What the target surface asks of a nanobody: a design series on a YdeI/OmpD-associated family protein

The target is a YdeI/OmpD-associated family protein from Undibacterium, possibly a single domain of it, and the binder is a nanobody of 122 residues. The structures come from modelling and the outcomes from computation, with nothing measured, so read every statement about binding as a prediction. Residues are numbered sequentially along each chain, not by an antibody scheme.

Target sequence: MKSKISGGLVHELPFDFARTLTEKDVINIWEELTPIGRNEFICWVEDAKQEKTRTKRIVRAVEELLDGKKRPCCWVGCIHRTDKKPSKWQQDVLMDKKPYKSGAK

Starting design: QVQLVESGGGLVQAGGSLRLSCAASGRTLSNGANGWFRQAPGKERDIVAAIIWGGGRTYYADSVKGRFTISRDNAKNTVYLQMNSLKPEDTAVYYCNALIDDYDKNDYYESWGQGTQVTVSS

The starting design sits over a target helix that carries Lys88, Trp89, Gln90, Asp92 and Val93, and over the loops beside it. Trp89 is the centre of the site. The binder's Ala33 (CDR1), Ala50 and Ile52 (CDR2), and Asn97 and Leu99 (CDR3) all lie against it, and the backbone of the binder's Asn34 hydrogen-bonds to it. The rim is strongly basic. In CDR3, the binder's Asp101 forms a salt bridge with the target's Arg71, and Asp107 does the same with Arg81 and Lys84. Tyr108 touches Lys84 and Gln90, while Glu110 reaches Ser87 and Lys88. From the framework, Phe37, Arg45, Ile47 and Trp112 cover Lys88, Asp92 and Val93. This design is the first incumbent, and each design below is compared with the incumbent of its moment.

The first design carries I51V + E110R. Ile51, in CDR2, only grazes the target's Trp89. Glu110, in CDR3, rests on Ser87 and Lys88, and its side chain hydrogen-bonds to the backbone of Lys88 and Trp89. The design ranks far lower, and the incumbent stays. The model gives no trustworthy placement for either new side chain. A likely factor is charge, since arginine brings a positive group to a spot beside the target's Lys88.

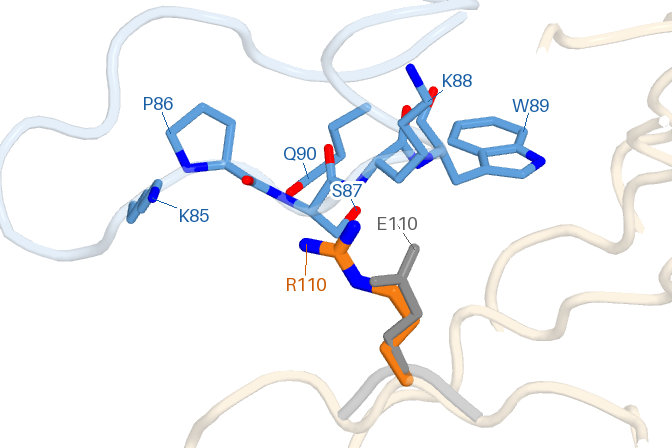
E110R beside the target's Ser87, Lys88 and Trp89, with the old side chain in gray, the new one in orange and the target's residues in blue. The close-ups each come from a single predicted structure, whose polar contacts are dashed; the discussion ignores those that don't recur across predictions.

The next design pairs I51F + N97L. Ile51 again has its slight touch on Trp89, and Asn97, in CDR3, lies against the same tryptophan. The predicted effect is negative, so the incumbent is kept. The new contacts cannot be read with confidence. Leucine gives up the polarity of asparagine, which may matter here, but the larger phenylalanine changes at the same time and the two cannot be separated.

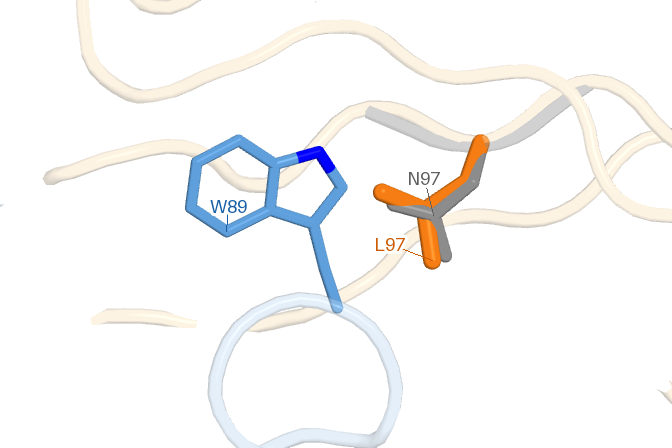
N97L next to the target's Trp89.

Now take I51K + E110Q. The old residues are the two from the first design: Ile51 at the edge of Trp89, and Glu110 on Ser87 and Lys88 with its hydrogen bonds to the helix backbone. This design is inferior by the score and is set aside. Its interface is not modelled reliably, and glutamine is close to glutamate in size and still polar, so the contacts do not explain the result.

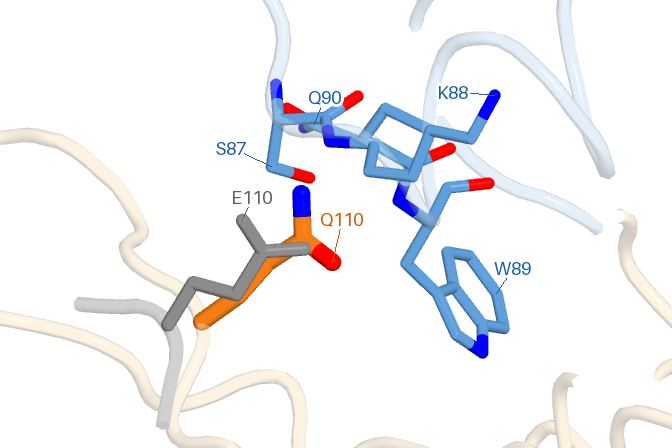
E110Q near the target's Ser87, Lys88, Trp89 and Gln90.

The following design has L99Q + Y108W, both in CDR3. Leu99 packs against the target's Trp89 and Gln90. Tyr108 packs on Lys84 and Gln90, hydrogen-bonds to Gln90 through its side chain, and hydrogen-bonds to Lys84 through its backbone. The pair is expected to reduce affinity, and the incumbent holds. No dependable contacts emerge for the new residues. Glutamine is a poorer match than leucine for a greasy aromatic surface, which may be part of the cost.

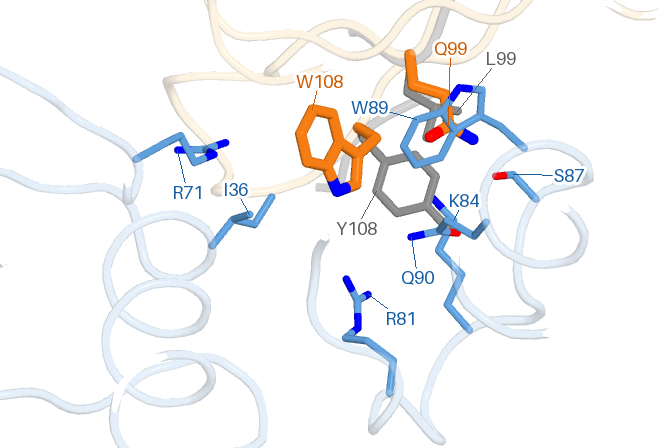
L99Q and Y108W, with the target's Lys84, Trp89 and Gln90 among the residues drawn.

Attention moves to CDR2 with A50L + G55Y. Ala50 fits against the target's Trp89 and Val93, while Gly55 has no steady contact. The design ranks lower and is not carried forward. Where the new side chains settle is uncertain. Both changes add bulk, and a surface already close to the target may have little room for it.

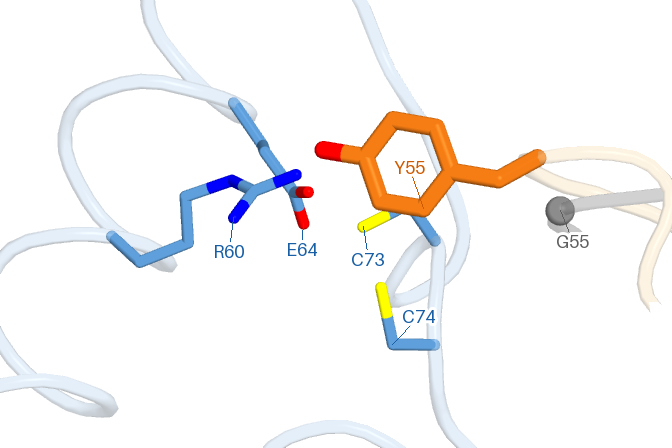
G55Y near the target's Arg60, Glu64, Cys73 and Cys74.

Next comes Y103L + D107E. Tyr103, in CDR3, brushes the target's Thr34, and Asp107 holds its salt bridge with Arg81 and Lys84. The predicted effect is negative, and the incumbent remains. The model is not sure of the new contacts. Glutamate keeps the negative charge but is longer, so charge alone does not seem to be enough, although the loss of Tyr103 may also contribute.

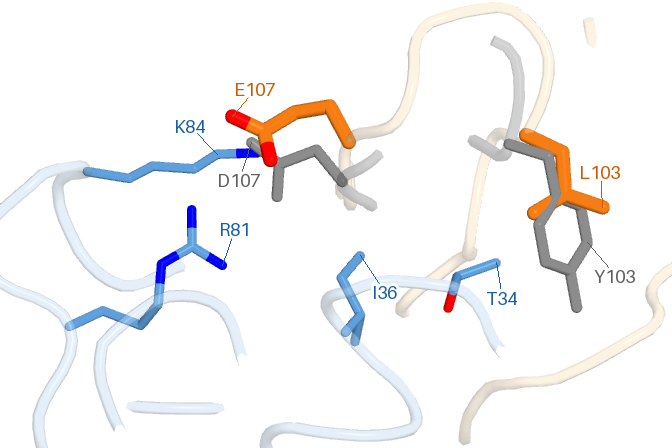
Y103L and D107E near the target's Thr34, Ile36, Arg81 and Lys84.

Y103L returns in the next design, this time as N97I + Y103L. Asn97 lies on the target's Trp89, and Tyr103 has its light touch on Thr34. By the score this design is inferior, and it goes no further. Neither new residue has a reliable position. Isoleucine, like the leucine tried earlier at 97, is greasy where asparagine is polar, which may count against it.

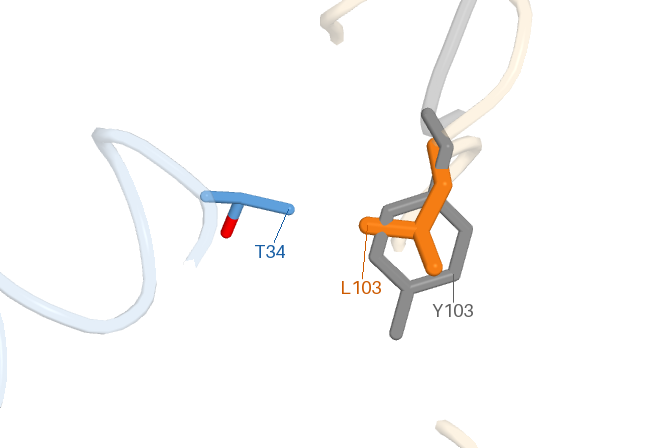
Y103L near the target's Thr34.

Consider D107E + Y108E, neighbours in CDR3. Asp107 supplies the salt bridge to Arg81 and Lys84, and Tyr108 supplies packing on Lys84 and Gln90 along with its hydrogen bonds. The design is expected to reduce affinity by a large margin, and the incumbent stands. Its contacts are left unresolved. Glutamate at 108 removes the aromatic ring, a plausible loss that its negative charge near Lys84 does not appear to repay.

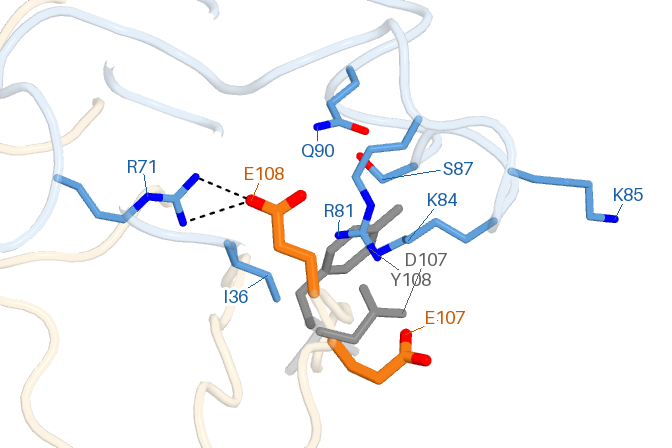
D107E and Y108E, with the target's Arg81, Lys84 and Gln90 among the residues drawn.

Another design combines G55Q + Y103D. Gly55 makes no steady contact, and Tyr103 touches Thr34 only lightly. This one also ranks lower, and the incumbent is unchanged. The new side chains are not placed with confidence, and since the old residues did so little, the contacts offer no explanation.

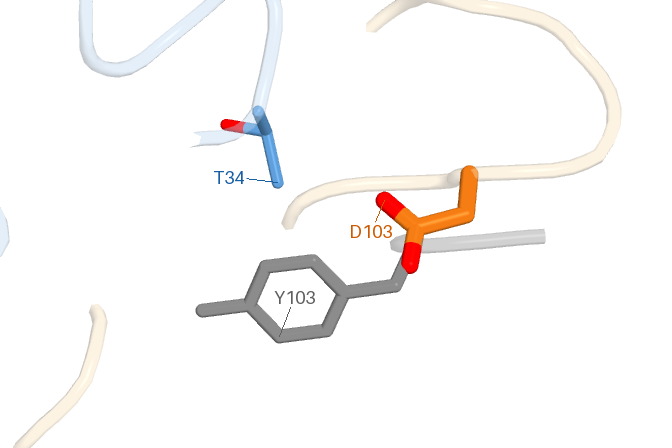
Y103D near the target's Thr34.

Two CDR2 positions change in R57W + Y59D. Arg57 barely reaches the target's Cys74, and Tyr59 packs on Lys97. The predicted effect is positive, and this design becomes the incumbent. Trp57 now packs on Trp89 and Val93, while Asp59 has no steady contact in this model. The whole pose shifts. Elsewhere, the binder's Asn31 gains a hydrogen bond to the backbone of Pro72, and Asn106 gains one to Arg71. An aromatic side chain suits this greasy patch, so Trp57 probably helps, though the pair was never split.

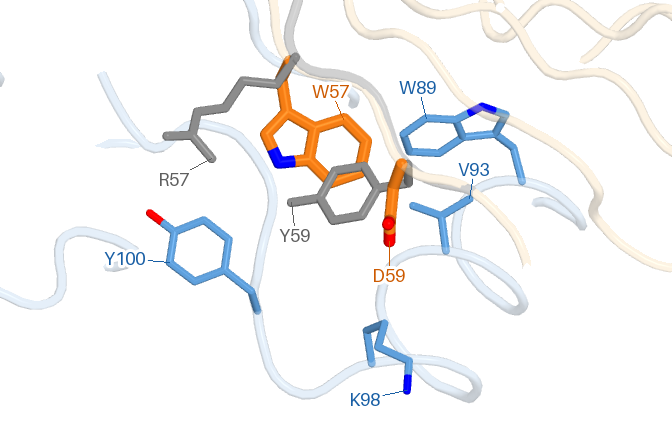
R57W and Y59D, with the target's Trp89 and Val93 among the residues drawn.

On the new incumbent, the next design makes L99Q + E110A. Leu99 now packs on the target's Val76, Trp89 and Gln90, and Glu110 still lies on Ser87 and Lys88 with its hydrogen bonds to the helix backbone. The design ranks far lower and is dropped. No firm contacts can be assigned. Alanine is too short to replace what the side chain at 110 was doing, and glutamine again puts polarity in a greasy spot, so both changes may contribute.

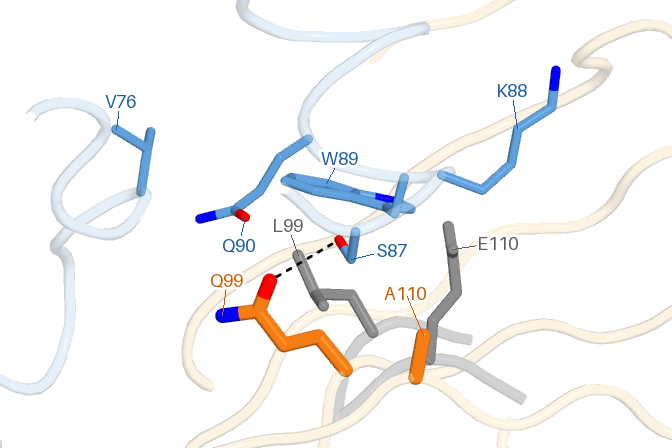
L99Q and E110A near the target's Val76, Ser87, Lys88, Trp89 and Gln90.

Then comes N106E + D107M. In the incumbent, Asn106 packs on the target's Thr34 and Ile36 and hydrogen-bonds to Thr34 and Arg71, while Asp107 pairs with Arg81 and Lys84. The design is far inferior by the score, and the incumbent stays. The model does not settle the new side chains. Methionine has no charge to offer two basic residues, which is a likely part of the loss.

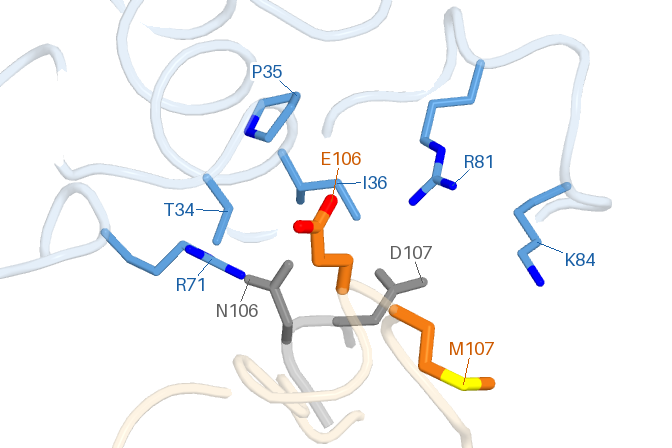
N106E and D107M, with the target's Thr34, Arg71, Arg81 and Lys84 among the residues drawn.

The next design is N97D + E110Y. In the incumbent, Asn97 only skims the target's Trp89, and Glu110 keeps its contacts with Ser87 and Lys88. This design ranks higher and takes over as the incumbent. Asp97 packs on Trp89. Tyr110 packs on Ser87, Trp89 and Gln90, and its side chain hydrogen-bonds to the backbone of Val76. Other contacts are traded: Ala33 gains Val76, Asp107 gains Ile36 and Tyr108 gains a hydrogen bond to the backbone of Cys78, while Asn31 and Asn106 lose the hydrogen bonds they had gained and Leu99 loses Gln90. A ring at 110 beside Trp89 is a reasonable source of the benefit, but Asp97 arrives with it.

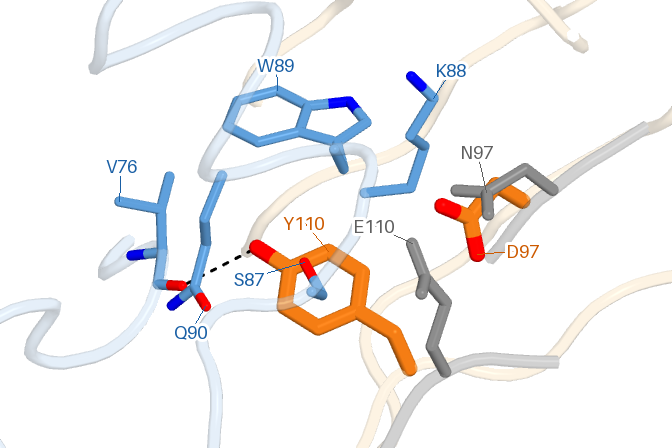
N97D and E110Y near the target's Val76, Ser87, Lys88, Trp89 and Gln90.

Back in CDR2, a design tries G54R + W57R. Gly54 barely meets the target's Cys74, and Trp57 packs on Trp89 and Val93. A large reduction in affinity is expected, and the incumbent is retained. The new contacts are not reliable. Arginine at 57 gives up the aromatic packing, and two added positive charges face a target rich in lysine and arginine, so either could be at fault.

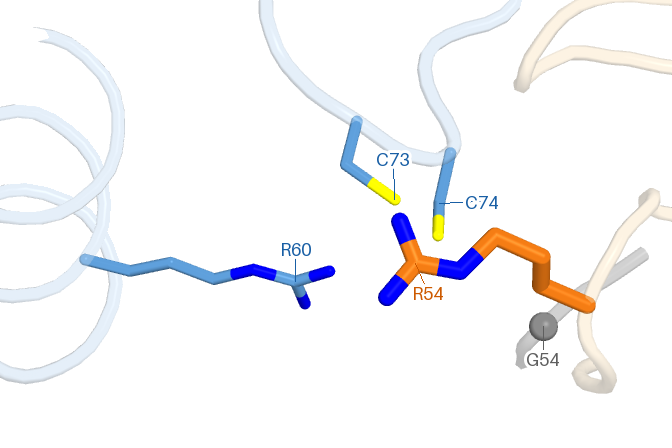
G54R near the target's Arg60, Cys73 and Cys74.

G54R appears again in G54R + D97N. Gly54 has its faint contact with Cys74, and Asp97 packs on Trp89. The design ranks far lower, and the incumbent holds. Here the contacts can be read: the binder's Arg54 comes close to the target's Arg57, a like charge, and this repulsion is a probable cause. Asn97 only grazes Trp89. Ala33 loses Val76, the backbone of Ile47 loses its hydrogen bond to Asp92, and the binder's Trp57 loses Trp89.

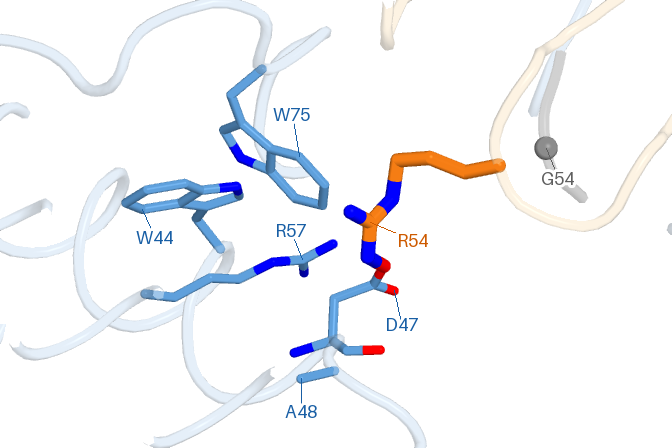
G54R, with the target's Arg57 and Trp75 among the residues drawn.

The same change at 97 meets a different partner in N31L + D97N. Asn31, in CDR1, packs on the target's Cys73, and Asp97 packs on Trp89. This design is superior by the score and becomes the incumbent. Leu31 packs on both Cys73 and Cys74, and a greasy side chain suits that spot, which may explain the gain. Asn97 again only skims Trp89, and the contacts of Ile47 with Asp92 and of Trp57 with Trp89 are lost as before. D97N is therefore compatible with a better rank, which makes G54R the likelier problem in the previous design.

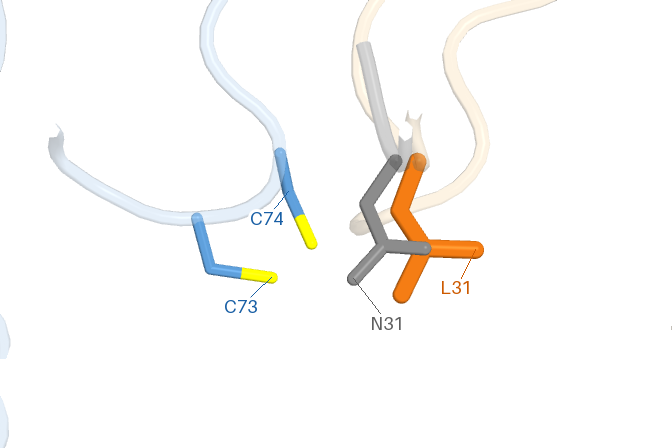
N31L near the target's Cys73 and Cys74.

This last design is the best of the series, and it ranks far higher than the starting one. It differs from the start by N31L + R57W + Y59D + E110Y, with Asn97 restored.

Final design: QVQLVESGGGLVQAGGSLRLSCAASGRTLSLGANGWFRQAPGKERDIVAAIIWGGGWTDYADSVKGRFTISRDNAKNTVYLQMNSLKPEDTAVYYCNALIDDYDKNDYYYSWGQGTQVTVSS

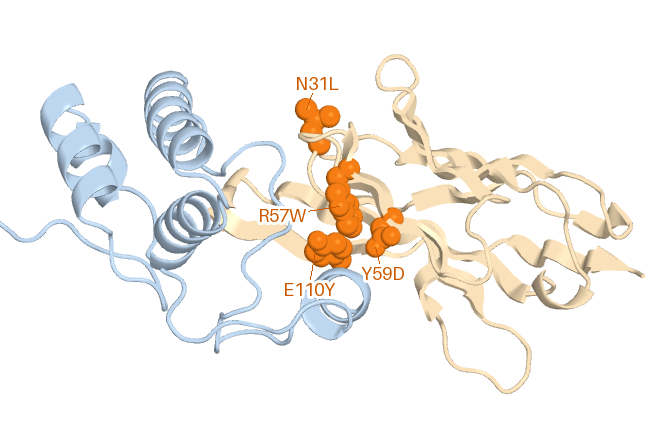
The whole final complex, with the target in pale blue, the binder in pale orange and the side chains that differ from the start as orange spheres.

What does this target want from a binder? The predictions favor a greasy and aromatic centre over Trp89, Val93 and Val76, ringed by acidic groups for the basic rim. In the centre, Ala33, Ala50, Ile52 and Leu99 do the close packing. Glutamine at 99 ranks lower both times, though always with a partner change. Trp57 packs on Val93, and returning it to arginine coincides with a large drop. Position 110 favors tyrosine over glutamate, with arginine, glutamine and alanine all in designs that rank lower. Position 97 accepts asparagine or aspartate, while leucine and isoleucine do not advance. At 31, leucine suits Cys73 and Cys74.

On the rim, Asp101 pairs with Arg71, Asp107 with Arg81 and Lys84, and in the final model Asp59 pairs with Lys97. Neither glutamate nor methionine replaces Asp107 successfully. Tyr108 is best kept, as tryptophan and glutamate both rank lower there, and so is Asn106, which holds Thr34.

The predictions advise against arginine at 54, near the target's own Arg57, and against bulk at 50 or 55. They also give no reason to alter Ile51 or Tyr103, where every swap tried ranks lower despite the slight contacts. Most of these changes were made in pairs, so each lesson about a single position remains an inference.